User: How can a small protein grip a surface that mixes greasy side chains, tyrosine rings and polar groups that need partners once water is displaced? My target is bacterial aminodeoxychorismate synthase component 2.

Target sequence: MLLIIDNYDSFTYNLVEYLRVLGEEIEVVRNDAPVSSVEPGRYRGIVLSPGPSGPENSGITLDVIEKASGTPLLGVCLGMQAMVYAFGGRVARAARVMHGKVDRVRHSGDALFRGVPEEFDAVRYHSLAAMENSLPDCLEVTARASDGEIMAVRHRTRRAWGVQFHPESYLTEHGLTILGNFIGGCI

Starting 64-residue minibinder: KTYRLQLELTPTKDKDGNDMYEVRMIIFDENGEVKFRAGWNNPPPDEEEILKIARFGLRIIKYL

A model of the two together, with the target as the first chain:
């Protein structure tokens, strides 16, 4: 069973449907639920959803990242930003605001990208970005967009990954493969 | 097994008044039960984008 922390994403059920098709049972908890109701050890992994706010206004998402130190994490869009923020990085206005645009992404061969071509198209939908000059030492950049913007990170010692792009869009190439790599290879 | 792939395209507007479509893809099994459902908001799709949606539907069916 996977837990999804729903940050009030307009299309939360896309992510749920993708993960269910990959064979997972899903529990959804909204980010305004009590953090005491979340027991990370009950789940194989935790997925932090996209959402409209900044990471500092993501409800219990930051607390869940801290509480779930032994549980595999995947942060998507806002969820990645929340991970960066929780580990001491800065998240600020992106150089280019992206409103559902396809862009070319290049990855570095991380386990999350196994079987994914080095370059692929992905949907970007964000006004905020992780600031590279403040990226915590515990996080490693694993993918970038054509403009150099950070598109994926992993924690160097914990089972924690983040993607800025949206794998739950049909316009993102290999989205099911990326999510399947989290479920089967990273957990 | 037999699957039906259904695409629904509903014209809409974004917050700035630009033309958009709500795109929904639904896959039914032979009993009419929904096996997959997803939705997106896109600019008006051309033929190439419709083919991308259909190819995605085929990939989903392989997991069912």

Reply: This binder approaches it with its third strand and a helix. Computation, not measurement, supplies every structure here and every verdict on whether binding rises, falls or holds. Each mutant is made from, and compared with, the best binder so far, the working design.

User: What does I53R do? Ile53, on the binder's helix, rests against target Tyr170.

Reply: It is predicted to be strongly deleterious. No reliable bound arrangement emerges, probably because a long, charged side chain fits poorly where a compact hydrocarbon meets the ring.

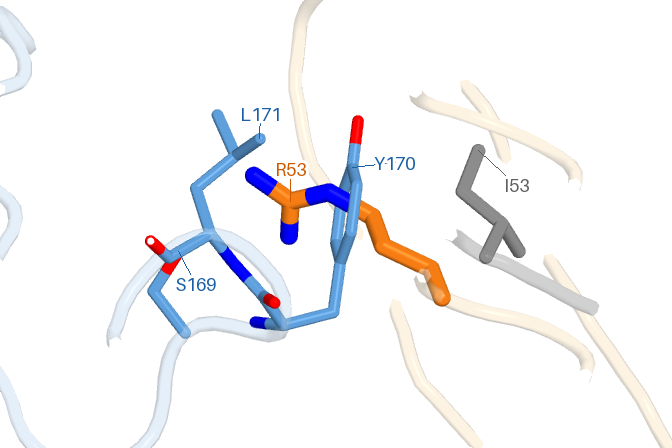
I53R laid onto the earlier design's pose, with the old side chain gray, the new one orange, and target Ser169, Tyr170 and Leu171 blue. Only one of the repeated predictions is pictured each time, with dashes for its possible hydrogen bonds; the text counts only contacts that most of the models share.

User: And R59K? Arg59, on the same helix, has no consistent target contact.

Reply: Predicted binding is improved, and this becomes the working design. Lys59 touches target Leu176, which binder Phe56 no longer does, while binder Asn41 and Asn42 gain hydrogen bonds to target Tyr125. With the charge unchanged, the benefit may come from altered seating.

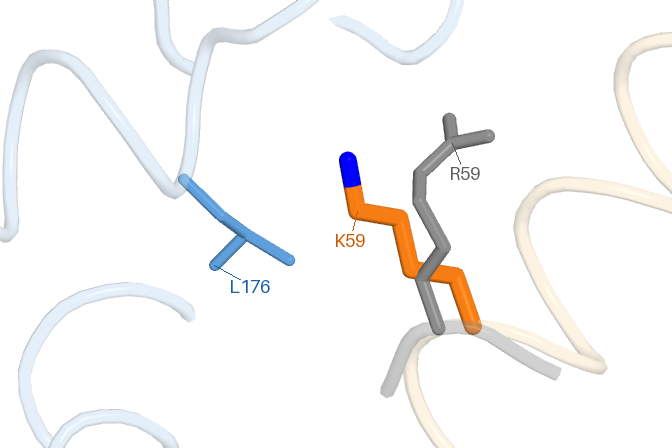
R59K beside target Leu176.

User: Binder Tyr63 lies against target Val21, Leu22 and Leu176. What about Y63I?

Reply: It is predicted to be neutral, so Tyr63 stays. Ile63 reaches only Val21, and binder Asn41 loses its bond to target Tyr125. New packing of binder Lys52 and Leu64, on target Tyr170 and Val21 respectively, may compensate.

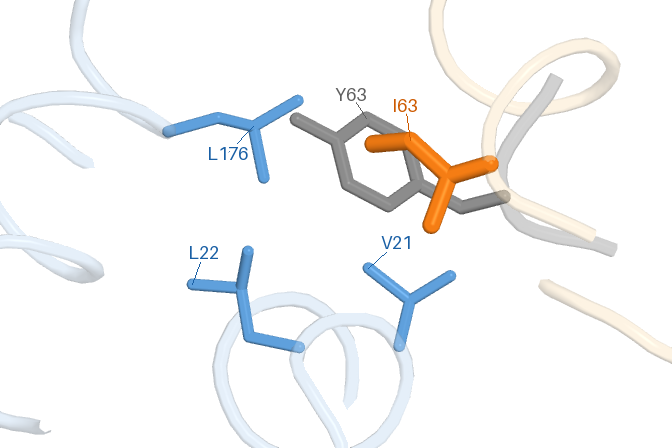
Y63I with target Val21, Leu22 and Leu176.

User: M20E changes a methionine on the binder's second strand that has no lasting contact with the target.

Reply: Predicted binding is unchanged, and the mutation is not kept. Glu20 finds no partner either. Both hydrogen bonds to target Tyr125 disappear, suggesting that they contribute little.

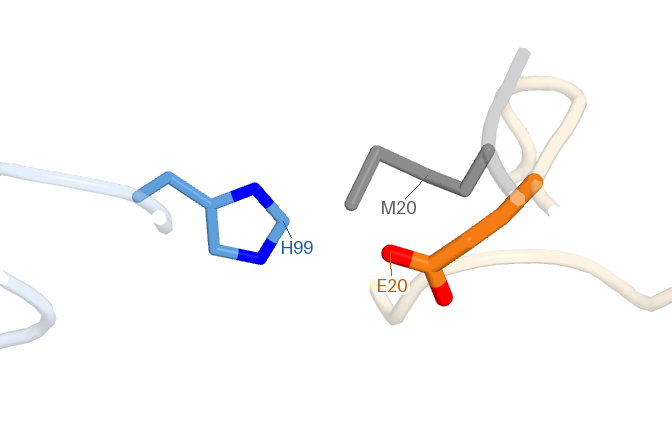
M20E with target His99.

User: On the third strand, Phe36 covers target Glu17, Tyr18 and Val21. How does F36M fare?

Reply: The predicted effect is negative. Met36 meets the same residues, but a flexible chain probably covers them less well than a flat ring. Binder Asn42 also loses its bond to target Tyr125.

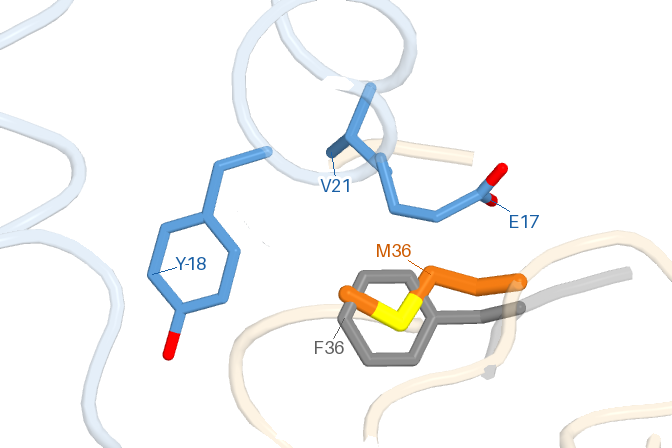
F36M with target Glu17, Tyr18 and Val21.

User: What about F56H, where the helix's Phe56 touches target Tyr18 and Tyr170?

Reply: Predicted binding is greatly improved, and His56 joins Lys59 in the working design. Histidine keeps both contacts and adds a hydrogen bond to Tyr18, so a ring with polar atoms seems to suit this spot. Elsewhere, binder Val23, Trp40 and Pro43 gain contacts with target Tyr170, Tyr18 and Gly100, respectively.

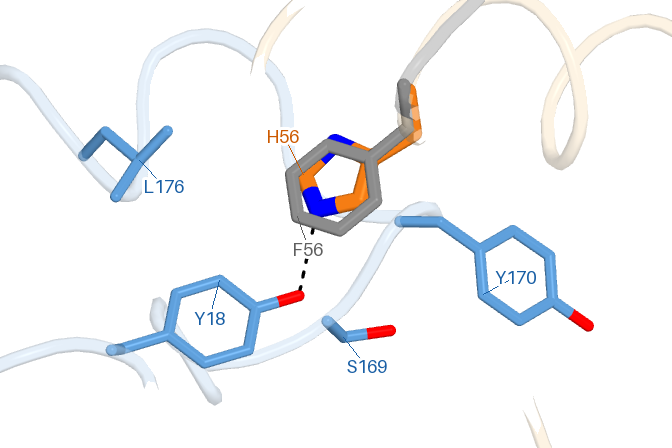
F56H among target Tyr18, Ser169, Tyr170 and Leu176.

User: Consider W40A with I60W. Trp40 touches target Tyr18, Ser169 and Tyr170 and hydrogen-bonds to the Glu168 backbone; Ile60 touches target Val21 and Leu176.

Reply: The pair is predicted to be highly deleterious, leaving no trustworthy model of the complex. Removing the strand's indole could leave a cavity, and adding one to the helix could cause crowding, but the two effects cannot be separated.

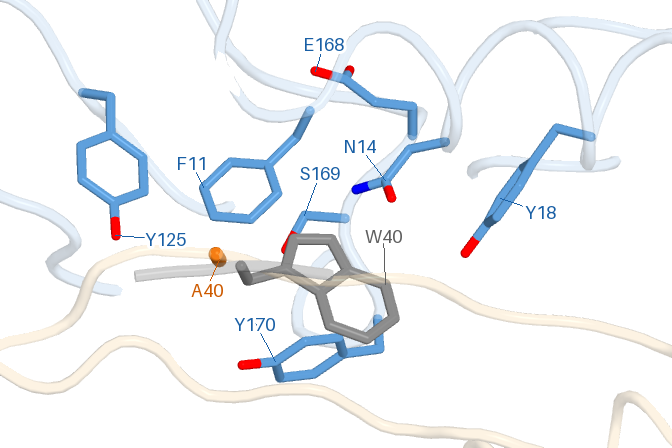
W40A with target residues including Tyr18, Glu168, Ser169 and Tyr170.

User: And F36Y with I60R? Both original residues touch the target helix at Val21.

Reply: The predicted effect is strongly negative, and the binder's placement becomes uncertain. Burying either the new hydroxyl or the new charge could be costly; neither can be blamed alone.

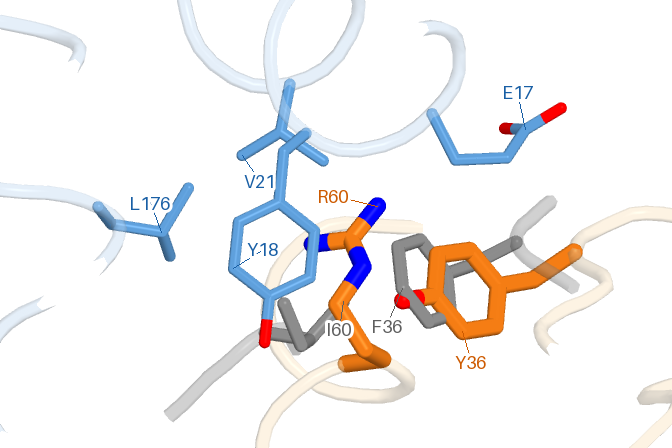
F36Y and I60R with target Glu17, Tyr18, Val21 and Leu176.

User: The strand's Gly39 makes a backbone hydrogen bond to target Asn14. What does G39I do?

Reply: It leaves predicted binding about the same, so the working design is unaltered. Ile39 keeps the bond, as expected for an interaction that needs no side chain.

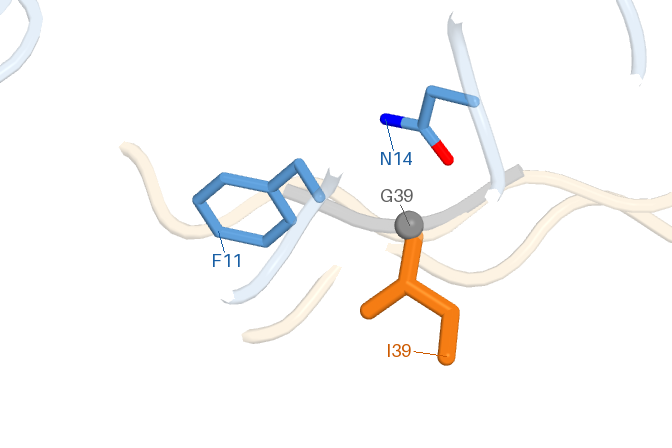
G39I with target Phe11 and Asn14.

User: Nearby, binder Arg37 leans on target Glu17 and makes a backbone hydrogen bond to it. What about R37K?

Reply: This is predicted to be neutral and is not adopted. Lysine, also long and positive, preserves both interactions.

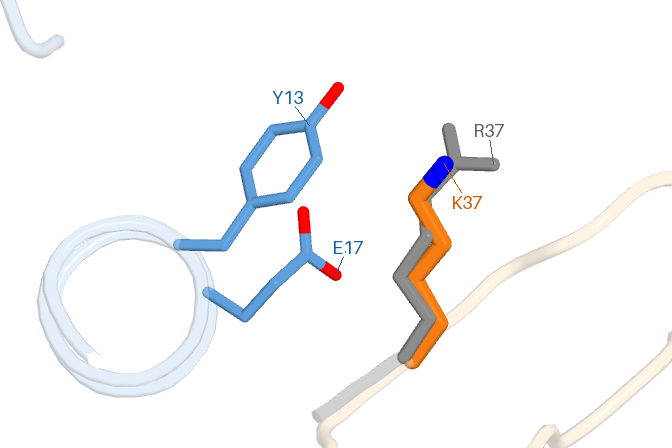
R37K with target Tyr13 and Glu17.

User: N42L replaces a strand asparagine that hydrogen-bonds to target Tyr125 and Tyr170.

Reply: Predicted binding holds level, and Asn42 remains. Leucine gives up those bonds but packs against Tyr170, while several contacts elsewhere shift. Nonpolar contact may roughly repay the loss.

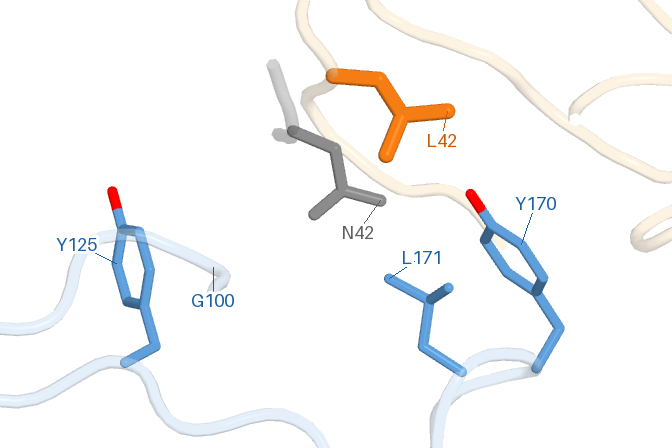
N42L with target Gly100, Tyr125, Tyr170 and Leu171.

User: What happens with I60E alone, at the isoleucine touching target Val21 and Leu176?

Reply: Predicted binding is sharply reduced, with no dependable pose. A carboxylate would probably shed water here without finding a polar partner. That makes position 60 a plausible contributor to both earlier double mutants' losses.

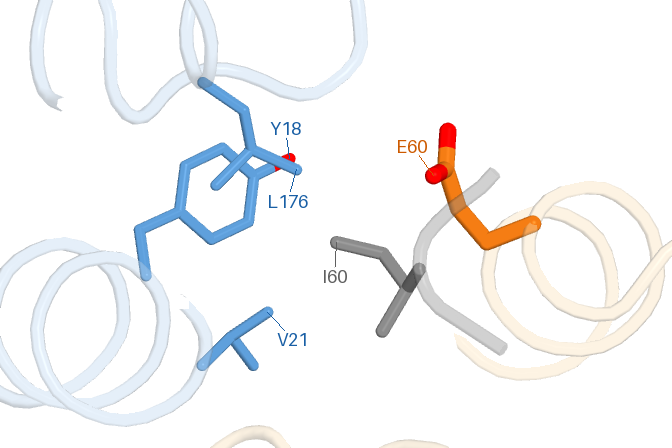
I60E with target Tyr18, Val21 and Leu176.

User: R37S shortens the side chain lying against target Glu17 and removes its charge. What follows?

Reply: The mutant is predicted to be neutral and is set aside. Ser37 loses the packing, and a few contacts elsewhere lapse, but the backbone bond survives. That bond seems to matter more than the side chain.

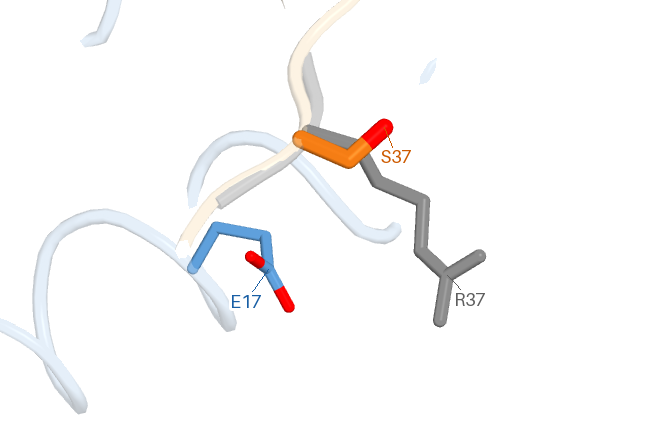
R37S beside target Glu17.

User: How about G39F with H56M? Gly39 bonds to target Asn14, while His56 touches target Tyr18 and Tyr170, hydrogen-bonding to the former.

Reply: Together they are predicted to be deleterious. Phe39 keeps the backbone bond. Met56 touches both tyrosines and target Leu176 but lacks the hydrogen bond, and binder Glu49 loses one to target Tyr170. Lost polar pairing is a plausible cause, though the bulk of Phe39 may contribute.

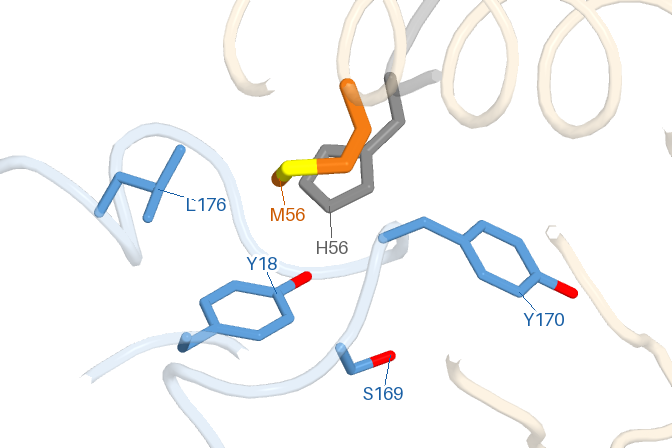
H56M among target Tyr18, Ser169, Tyr170 and Leu176.

User: And R37Q with Y63E? Arg37 meets target Glu17, and Tyr63 covers target Val21, Leu22 and Leu176.

Reply: Predicted binding is reduced. Gln37 retains its Glu17 interactions, whereas Glu63 reaches only Val21. Since position 37 tolerates lysine and serine, charge beside the nonpolar patch is the likelier cause, although neither mutation is tested alone.

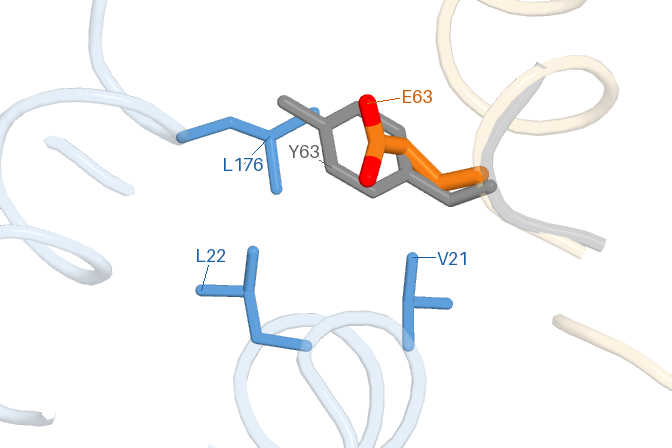
Y63E with target Val21, Leu22 and Leu176.

User: What about G39I with N42Y? Gly39 bonds to target Asn14, and Asn42 to target Tyr125 and Tyr170.

Reply: The combination is predicted to be beneficial, and both enter the working design. Ile39 keeps its bond and touches target Phe11. Tyr42 nestles among target Gly100, Val123, Tyr125, Tyr170 and Leu171 and hydrogen-bonds to Ser169. G39I alone is neutral, so the gain probably comes from tyrosine filling space that asparagine and leucine cannot, perhaps helped by Ile39.

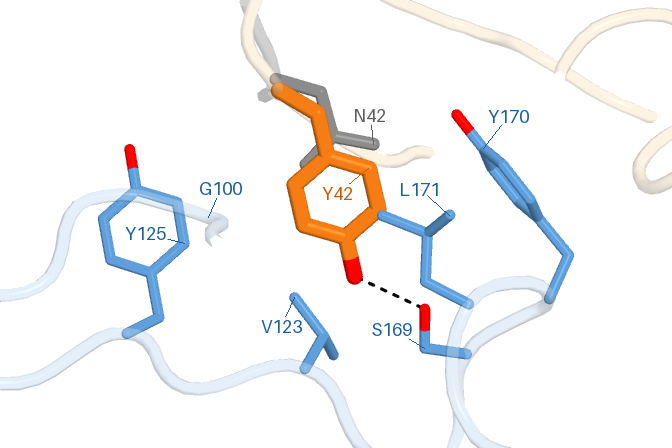
N42Y among target Gly100, Val123, Tyr125, Ser169, Tyr170 and Leu171.

User: Which design is best overall?

Reply: The one carrying G39I, N42Y, F56H and R59K, whose predicted binding is far better than the starting design's.

Its sequence: KTYRLQLELTPTKDKDGNDMYEVRMIIFDENGEVKFRAIWNYPPPDEEEILKIARHGLKIIKYL

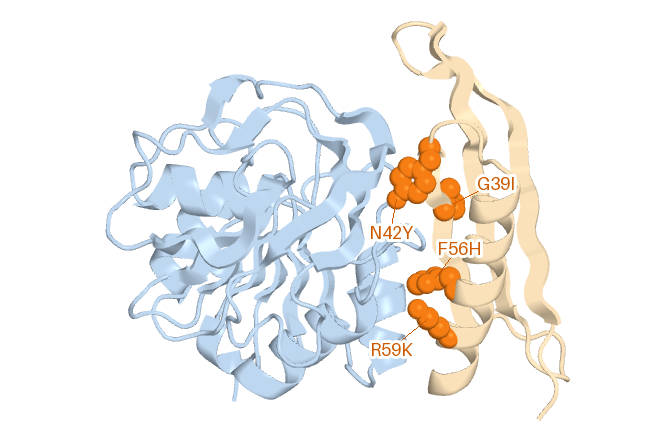
The whole final complex, with the target pale blue, the binder pale orange and side chains that differ from the start as orange spheres.

User: What does this target want from a binder?

Reply: The predictions favor a strand held by backbone hydrogen bonds from binder positions 37 and 39 to target Glu17 and Asn14, with some freedom in those two side chains. Around it they favor rings: phenylalanine at 36 for packing, and tryptophan at 40, tyrosine at 42 and histidine at 56, each combining a hydrogen bond with contact on target Tyr170. The case for Trp40 rests on its contacts and a double mutant.

On the binder's helix, they favor isoleucine at 53 and 60, lysine over arginine at 59, and tyrosine or isoleucine at 63. They argue against trading the rings at 36 or, less certainly, 56 for methionine. Above all, they disfavor charge where the helix meets nonpolar target surface, at 53, 60 and probably 63.